Scientist: A tryptophan sits in a loop at this site on the target, a CSD domain-containing protein from unclassified Candidatus Omnitrophota.

The target sequence is: MQVGTISKIFHDGEYGKITTRNGQEAHFHKGCLWNTEFEELKEGQGVEFEIQPSYKGHLAFQIRLYIEEIGI

The starting antibody Fv is: VH: QVQLQESGPGLVKPSETLSLTCSVSGASINDHHWIWIRQPAGKGLEWIGRFYGEEIMNYNPSLRSRVTMSVDTSKNQFSLKLTSVTAADTAVYYCARVVYDKAVKGNYLYWGQGTLVTVSS VL: DIQMTQSPATLSASVGDRVSITCRASQSVRSYLAWYQQKPGKAPKLLIYKASTLASGVPSRFSGSGSGSEFTLTISSLQPDDFAIYYCQQFYDPQLTFGQGTKVEIK

Predicted structure:
Amino acid sequence: MQVGTISKIFHDGEYGKITTRNGQEAHFHKGCLWNTEFEELKEGQGVEFEIQPSYKGHLAFQIRLYIEEIGI
Amino acid sequence: QVQLQESGPGLVKPSETLSLTCSVSGASINDHHWIWIRQPAGKGLEWIGRFYGEEIMNYNPSLRSRVTMSVDTSKNQFSLKLTSVTAADTAVYYCARVVYDKAVKGNYLYWGQGTLVTVSS
Amino acid sequence: DIQMTQSPATLSASVGDRVSITCRASQSVRSYLAWYQQKPGKAPKLLIYKASTLASGVPSRFSGSGSGSEFTLTISSLQPDDFAIYYCQQFYDPQLTFGQGTKVEIK
Repeated sequence: MQVGTISKIFHDGEYGKITTRNGQEAHFHKGCLWNTEFEELKEGQGVEFEIQPSYKGHLAFQIRLYIEEIGI
Repeated sequence: QVQLQESGPGLVKPSETLSLTCSVSGASINDHHWIWIRQPAGKGLEWIGRFYGEEIMNYNPSLRSRVTMSVDTSKNQFSLKLTSVTAADTAVYYCARVVYDKAVKGNYLYWGQGTLVTVSS
Repeated sequence: DIQMTQSPATLSASVGDRVSITCRASQSVRSYLAWYQQKPGKAPKLLIYKASTLASGVPSRFSGSGSGSEFTLTISSLQPDDFAIYYCQQFYDPQLTFGQGTKVEIK
């Protein structure tokens, strides 16, 4: 399990990107979300997630909103 | 209103494959998380697997080697197969939809009716 | 995975009693906790979700409380229809897990 920040949201395509704390980039689609909906997301928002390889680099999945008390 | 109906054989012989189908009406399979759960007689509930749309998301690790899920969007149905069954696989099998309530940001399961599968010679 | 432990396993009570069932998680599930009621031969019926939100059509004698790793389902005045098995379930982690159940039976 990793933490990171939503760096980009592509509203028309219902997908986005996450930047991890070490500067890696992962992508996601709305099915990768858990306990939240795509329409609730904002760029700059803290998230926790799992990561796996994909043909486009890294896929983030099981993405949950991160607890605000942890430095974001 | 969404309705879920499990179907399949009531009796399966040991070592064979258990196959079940969940028929969905009132909602498209796409854009939702869907779950298989089972319950042996007089025992607790056990999650089997989850998918979103046509993408298999994860399986229960204890069943992973024997379980396959699939989706038929043209029939608005999804399916479960469990291989090499034994008497321990006798249970009521449920399909379910994960429902998200955005007002409280909470989830719950909307359950199908359940179907009993007995593994016996 | 997140283990859910209910107590007691069996609860003997009379009609009119106030009863409580405790559910403990092996780690925080925040408020992502649901309670279900199950009667013989039936699918589980949703009672409470998000720890304390009463599901539609559920009598107000049912209530839920707690957050983090400890939760309580309370029935303020037990009715004959309430003798059943009750399960908690966490929704924090998508590997869904259930408590082992609490049977509420007639004293």

What surrounds that tryptophan?

Colleague: Numbering sequentially along each chain, it is target W34. Heavy-chain H33, R50 and V98 lie against it, as do light-chain F91, P94 and L96. All structures and outcomes here are predictions, and none has been measured.

Scientist: What does heavy-chain Y100L do?

Colleague: It is predicted to bind worse, so the parent stays. In CDR-H3, the tyrosine lies across target N35, T36, E37 and E40 and hydrogen-bonds to E40. Leucine only grazes T36 and E37. Heavy-chain K102 gains contact with target E37, but apparently cannot make up for the ring and hydroxyl.

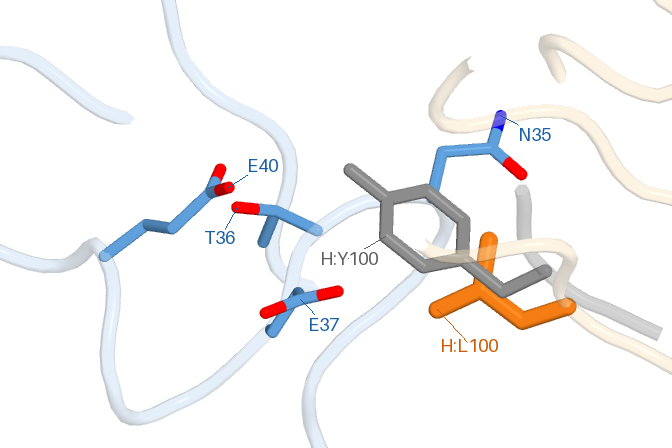
Heavy-chain Y100L, with the old side chain gray, the new one orange, and target N35, T36, E37 and E40 blue. Only one of the repeated predictions is pictured each time, with dashes for its possible hydrogen bonds; the discussion ignores those that don't recur across predictions.

Scientist: And light-chain Y32R with L96K?

Colleague: This mutant heavily underperforms in silico and is dropped. In the parent, Y32 in CDR-L1 rests against target N35, and L96 in CDR-L3 against target W34. The mutant cannot be placed reliably, so its contacts offer no explanation, and neither change can be singled out.

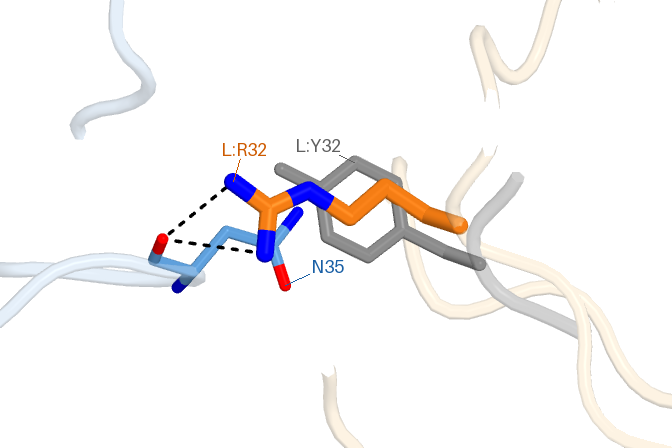
Light-chain Y32R beside target N35.

Scientist: What about heavy-chain Y52L?

Colleague: Predicted binding is worse, and tyrosine stays. Its ring in CDR-H2 covers target K30 and G31 in a helix, whereas leucine reaches only G31. The broader side chain probably covers this surface better.

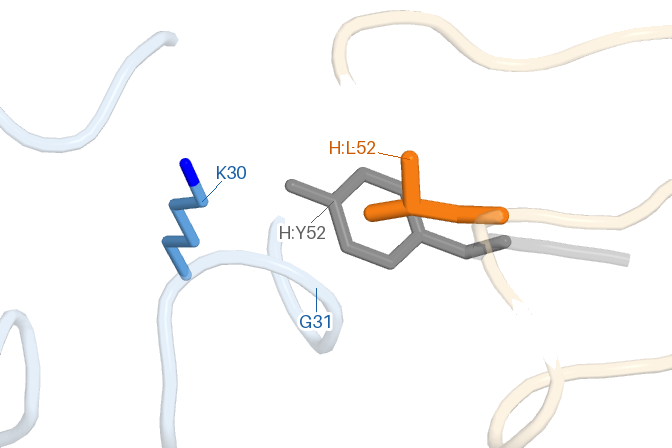
Heavy-chain Y52L with target K30 and G31.

Scientist: How does light-chain D93V fare?

Colleague: It outperforms in silico and becomes the parent. The CDR-L3 aspartate forms a salt bridge with target R64, while valine only brushes W34 and R64. Heavy-chain N107 gains a hydrogen bond to target N35, and light-chain Q95 to target Q62. Meanwhile, light-chain Y92 loses its backbone bonds to target W34 and R64, and light-chain L96 loosens from W34. The benefit may come from the surrounding loops settling differently.

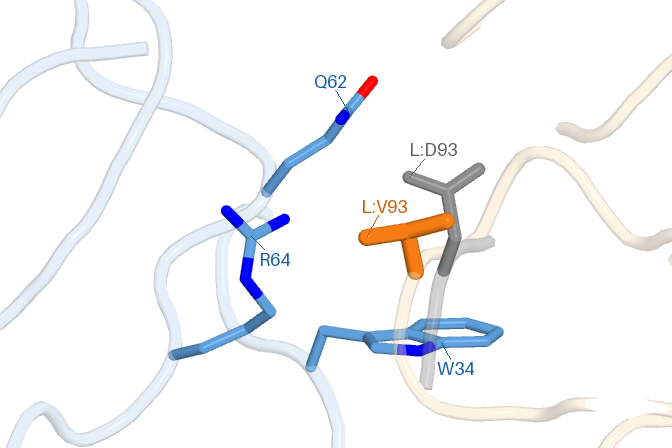
Light-chain D93V with target W34, Q62 and R64.

Scientist: What happens with heavy-chain Y100S?

Colleague: It is predicted to bind far worse and is set aside. Serine keeps none of tyrosine's steady contacts along target N35, T36, E37 and E40. Other contacts shift too, including loss of the salt bridge between light-chain R30 and target E48. Together with leucine, this suggests the position needs a large ring spanning that stretch.

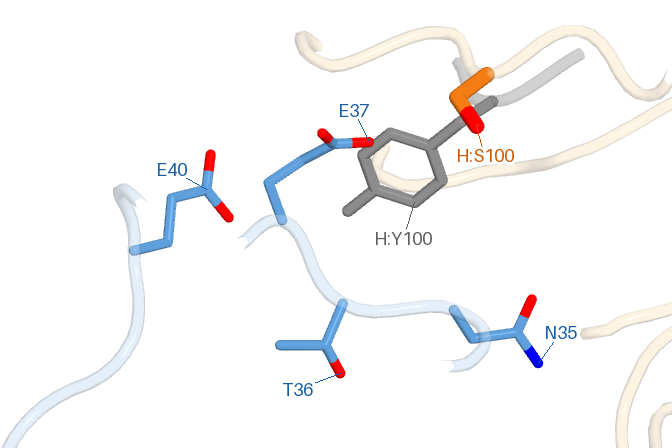
Heavy-chain Y100S with target N35, T36, E37 and E40.

Scientist: And heavy-chain K105N?

Colleague: Predicted binding is about the same, so the parent stands. The CDR-H3 lysine's salt bridge with target E40 gives way to faint contact with N35 and L65, and heavy-chain Y100 loses its hydrogen bond to E40. Those polar links seem dispensable here, hinting that Y100 matters mainly for its packing.

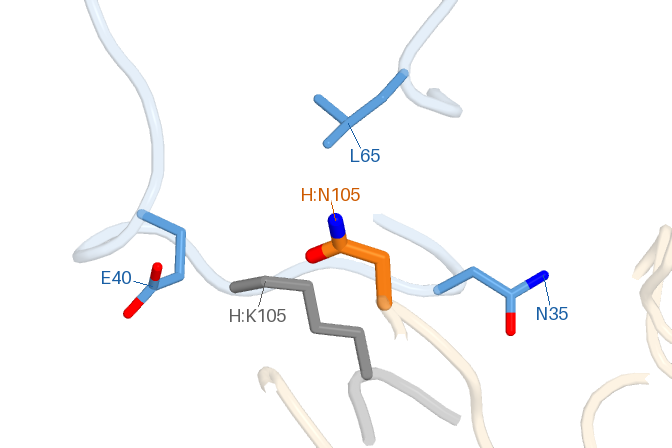
Heavy-chain K105N with target N35, E40 and L65.

Scientist: What does light-chain L96I do?

Colleague: It comes out level in silico and is not kept. Leucine only skims target W34 in this parent, and isoleucine makes no lasting contact, so there is probably little to lose.

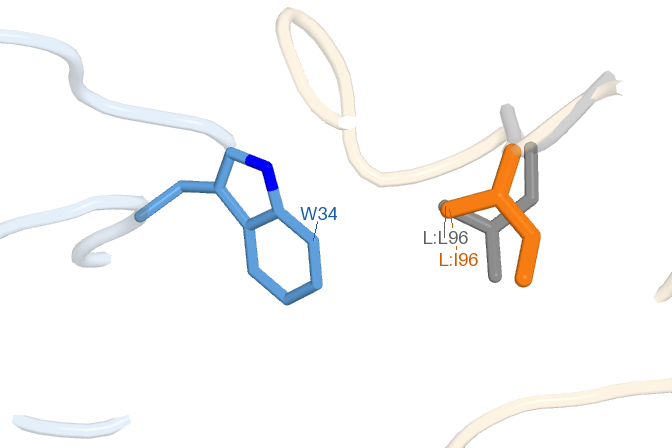
Light-chain L96I near target W34.

Scientist: How about heavy-chain R50Y?

Colleague: This mutant is predicted to bind better and is carried forward. Arginine in CDR-H2 leans on target W34, whereas tyrosine hydrogen-bonds to target Q62. Heavy-chain H33 moves its hydrogen bond from the backbone of target L33 to G31, heavy-chain Y52 trades target K30 for H29, and heavy-chain E55 gains a backbone bond to target Q52. Heavy-chain K105 loses its salt bridge. The gain may reflect this wider repositioning as much as the new hydroxyl.

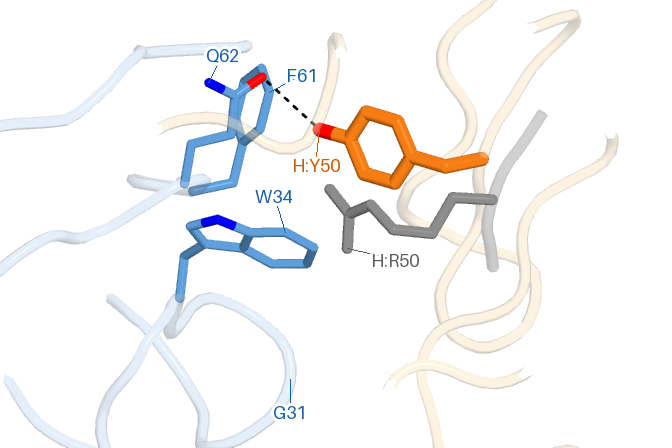
Heavy-chain R50Y with target G31, W34, F61 and Q62.

Scientist: What about light-chain Y32R alone?

Colleague: It underperforms by a wide margin in silico, so tyrosine remains. Arginine still lies against target N35 and adds a salt bridge with target E68. However, heavy-chain N107 and E55 lose backbone bonds to target N35 and Q52, respectively, and heavy-chain I56 leaves target F61. The flat ring may support a fit that flexible arginine disturbs. This change could account for the earlier paired result, leaving the effect of light-chain L96K unknown.

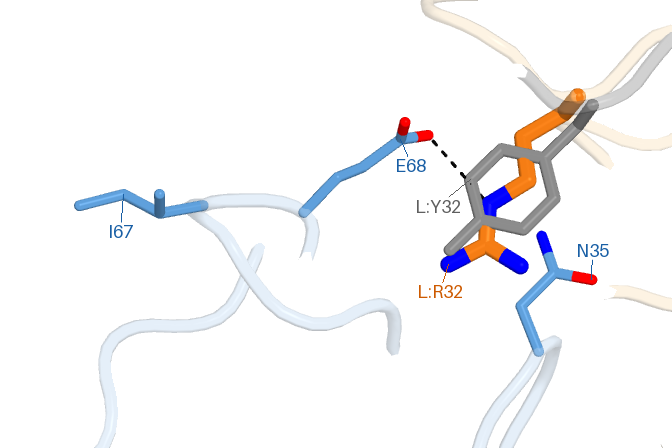
Light-chain Y32R with target N35, I67 and E68.

Scientist: And heavy-chain Y50G with light-chain Y32H?

Colleague: The pair is predicted to bind worse and is discarded. Glycine gives up the bond to target Q62, though heavy-chain N58 picks one up. Histidine stays against target N35 and adds hydrogen bonds to N35 and E68. Among other shifts, heavy-chain N107 loses its packing and backbone bond at target N35. Either lost tyrosine could be responsible.

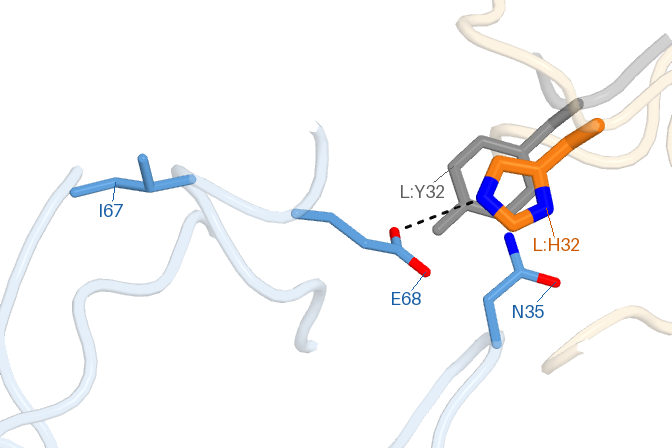
Light-chain Y32H with target N35, I67 and E68.

Scientist: What comes of light-chain S28K?

Colleague: Predicted binding is essentially unchanged, and serine stays. It barely reaches target E69 from CDR-L1, and lysine finds no stable partner. An opposite charge nearby does not guarantee a salt bridge.

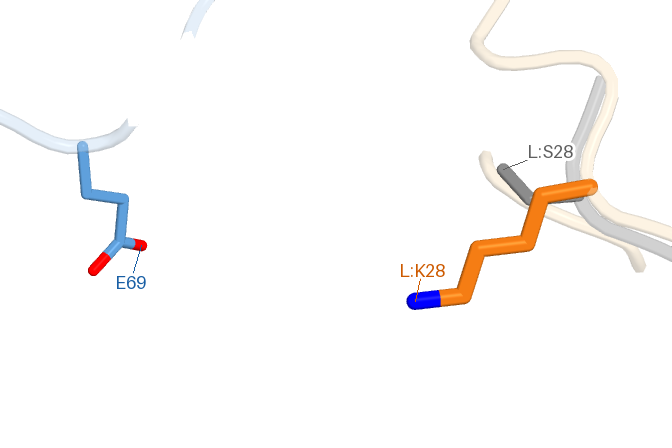
Light-chain S28K near target E69.

Scientist: How do light-chain F91N and Y92E fare together?

Colleague: They outperform the parent in silico, and both are kept. At CDR-L3 position 91, asparagine loses the ring's packing against target W34 but preserves the backbone bonds to W34 and N35. At 92, tyrosine's hydrogen bonds to target W34 and E48 disappear, and its packing against target R64 becomes a salt bridge. That pairing may outweigh glutamate's closeness to negatively charged E48 and the lost bond between heavy-chain Y50 and target Q62, but neither change is tested alone.

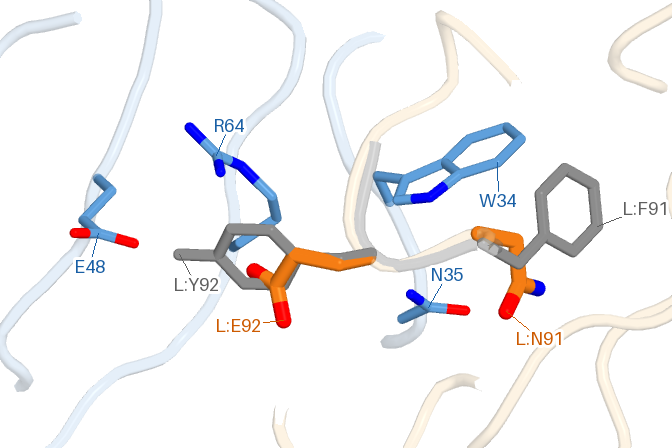
Light-chain F91N and Y92E with target W34, N35, E48 and R64.

Scientist: And heavy-chain K105R?

Colleague: It roughly ties in silico and is not adopted. Lysine now only grazes target N35 and E40, while arginine rests against E40 and restores the salt bridge. As with asparagine, that bridge seems to matter little.

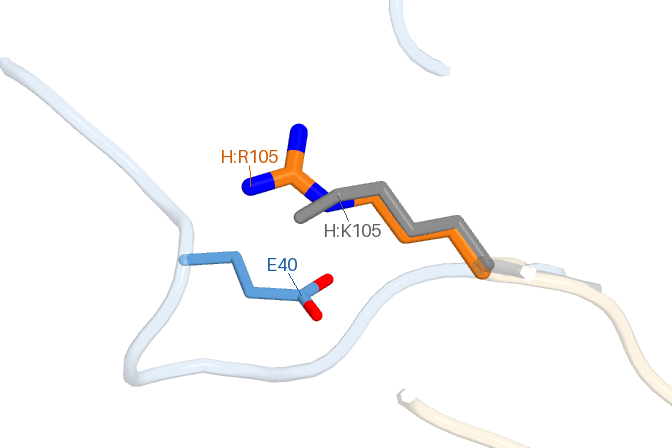
Heavy-chain K105R beside target E40.

Scientist: What does light-chain P94R do?

Colleague: Predicted binding worsens, so proline stays in CDR-L3. Both side chains contact target W34 and Q62, and arginine adds a backbone bond to Q62. Despite some new heavy-chain packing, heavy-chain H33 no longer lies against target G31 and W34, and heavy-chain E55 loses its bond to target Q52. Proline's rigidity may help preserve the fit around the tryptophan.

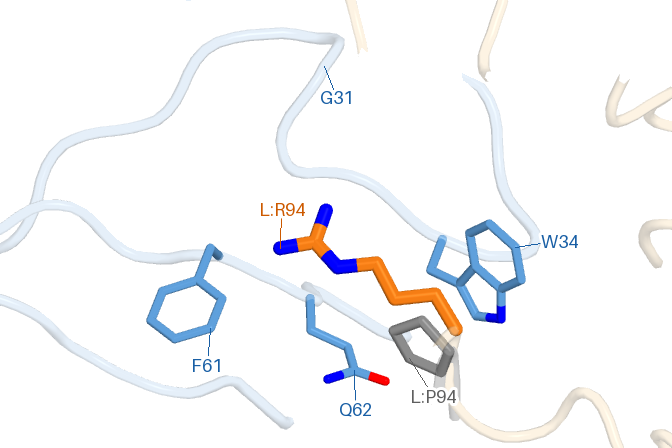
Light-chain P94R with target G31, W34, F61 and Q62.

Scientist: And heavy-chain H33W?

Colleague: It underperforms in silico and is left out. Like the CDR-H1 histidine, tryptophan contacts target W34 and bonds to the G31 backbone. It adds a bond to the target L33 backbone but loses packing against G31. Heavy-chain Y50 regains target Q62, while light-chain R30 comes near the like-charged target R64. The larger ring may shift the fit, though the contacts give no clear cause.

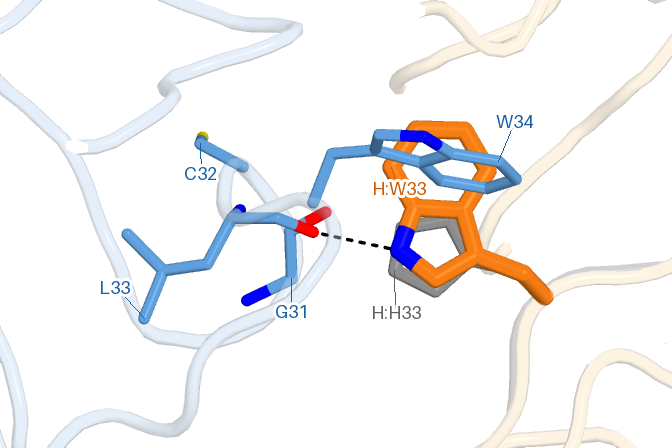
Heavy-chain H33W with target G31, C32, L33 and W34.

Scientist: Which design is best overall?

Colleague: The one carrying heavy-chain R50Y and light-chain F91N, Y92E and D93V. It is predicted to bind far better than the start, with a confidently modelled interface.

Its sequence is: VH: QVQLQESGPGLVKPSETLSLTCSVSGASINDHHWIWIRQPAGKGLEWIGYFYGEEIMNYNPSLRSRVTMSVDTSKNQFSLKLTSVTAADTAVYYCARVVYDKAVKGNYLYWGQGTLVTVSS VL: DIQMTQSPATLSASVGDRVSITCRASQSVRSYLAWYQQKPGKAPKLLIYKASTLASGVPSRFSGSGSGSEFTLTISSLQPDDFAIYYCQQNEVPQLTFGQGTKVEIK

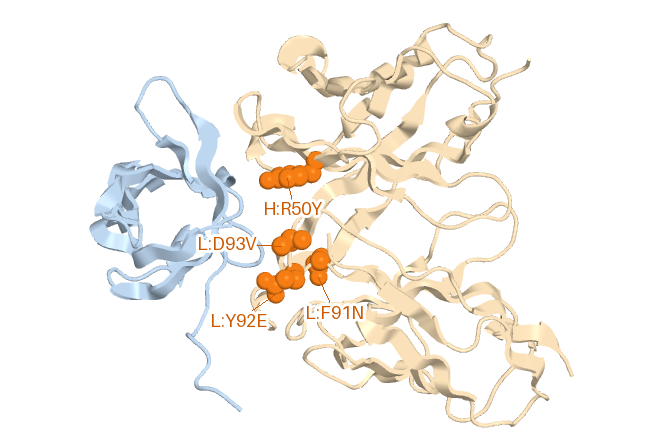
The final complex, with the target pale blue, the binder pale orange and side chains that differ from the start as orange spheres.

Scientist: So what does this target want from a binder?

Colleague: The predictions favor surrounding target W34 with heavy-chain H33 and V98 and light-chain P94, supported by backbone bonds from light-chain position 91. They favor tyrosines at heavy-chain 100 and light-chain 32 around target N35, and at heavy-chain 52 against target H29 and G31. Tyrosine also beats arginine at heavy-chain 50, although its hydrogen bond does not persist. Near target R64, they prefer light-chain valine at 93, and glutamate at 92 together with asparagine at 91.

They argue against shrinking heavy-chain Y100 or Y52, enlarging heavy-chain H33 to tryptophan, or placing arginine at light-chain 32 or 94. An added salt bridge or hydrogen bond is a poor guide unless the rest of the fit holds.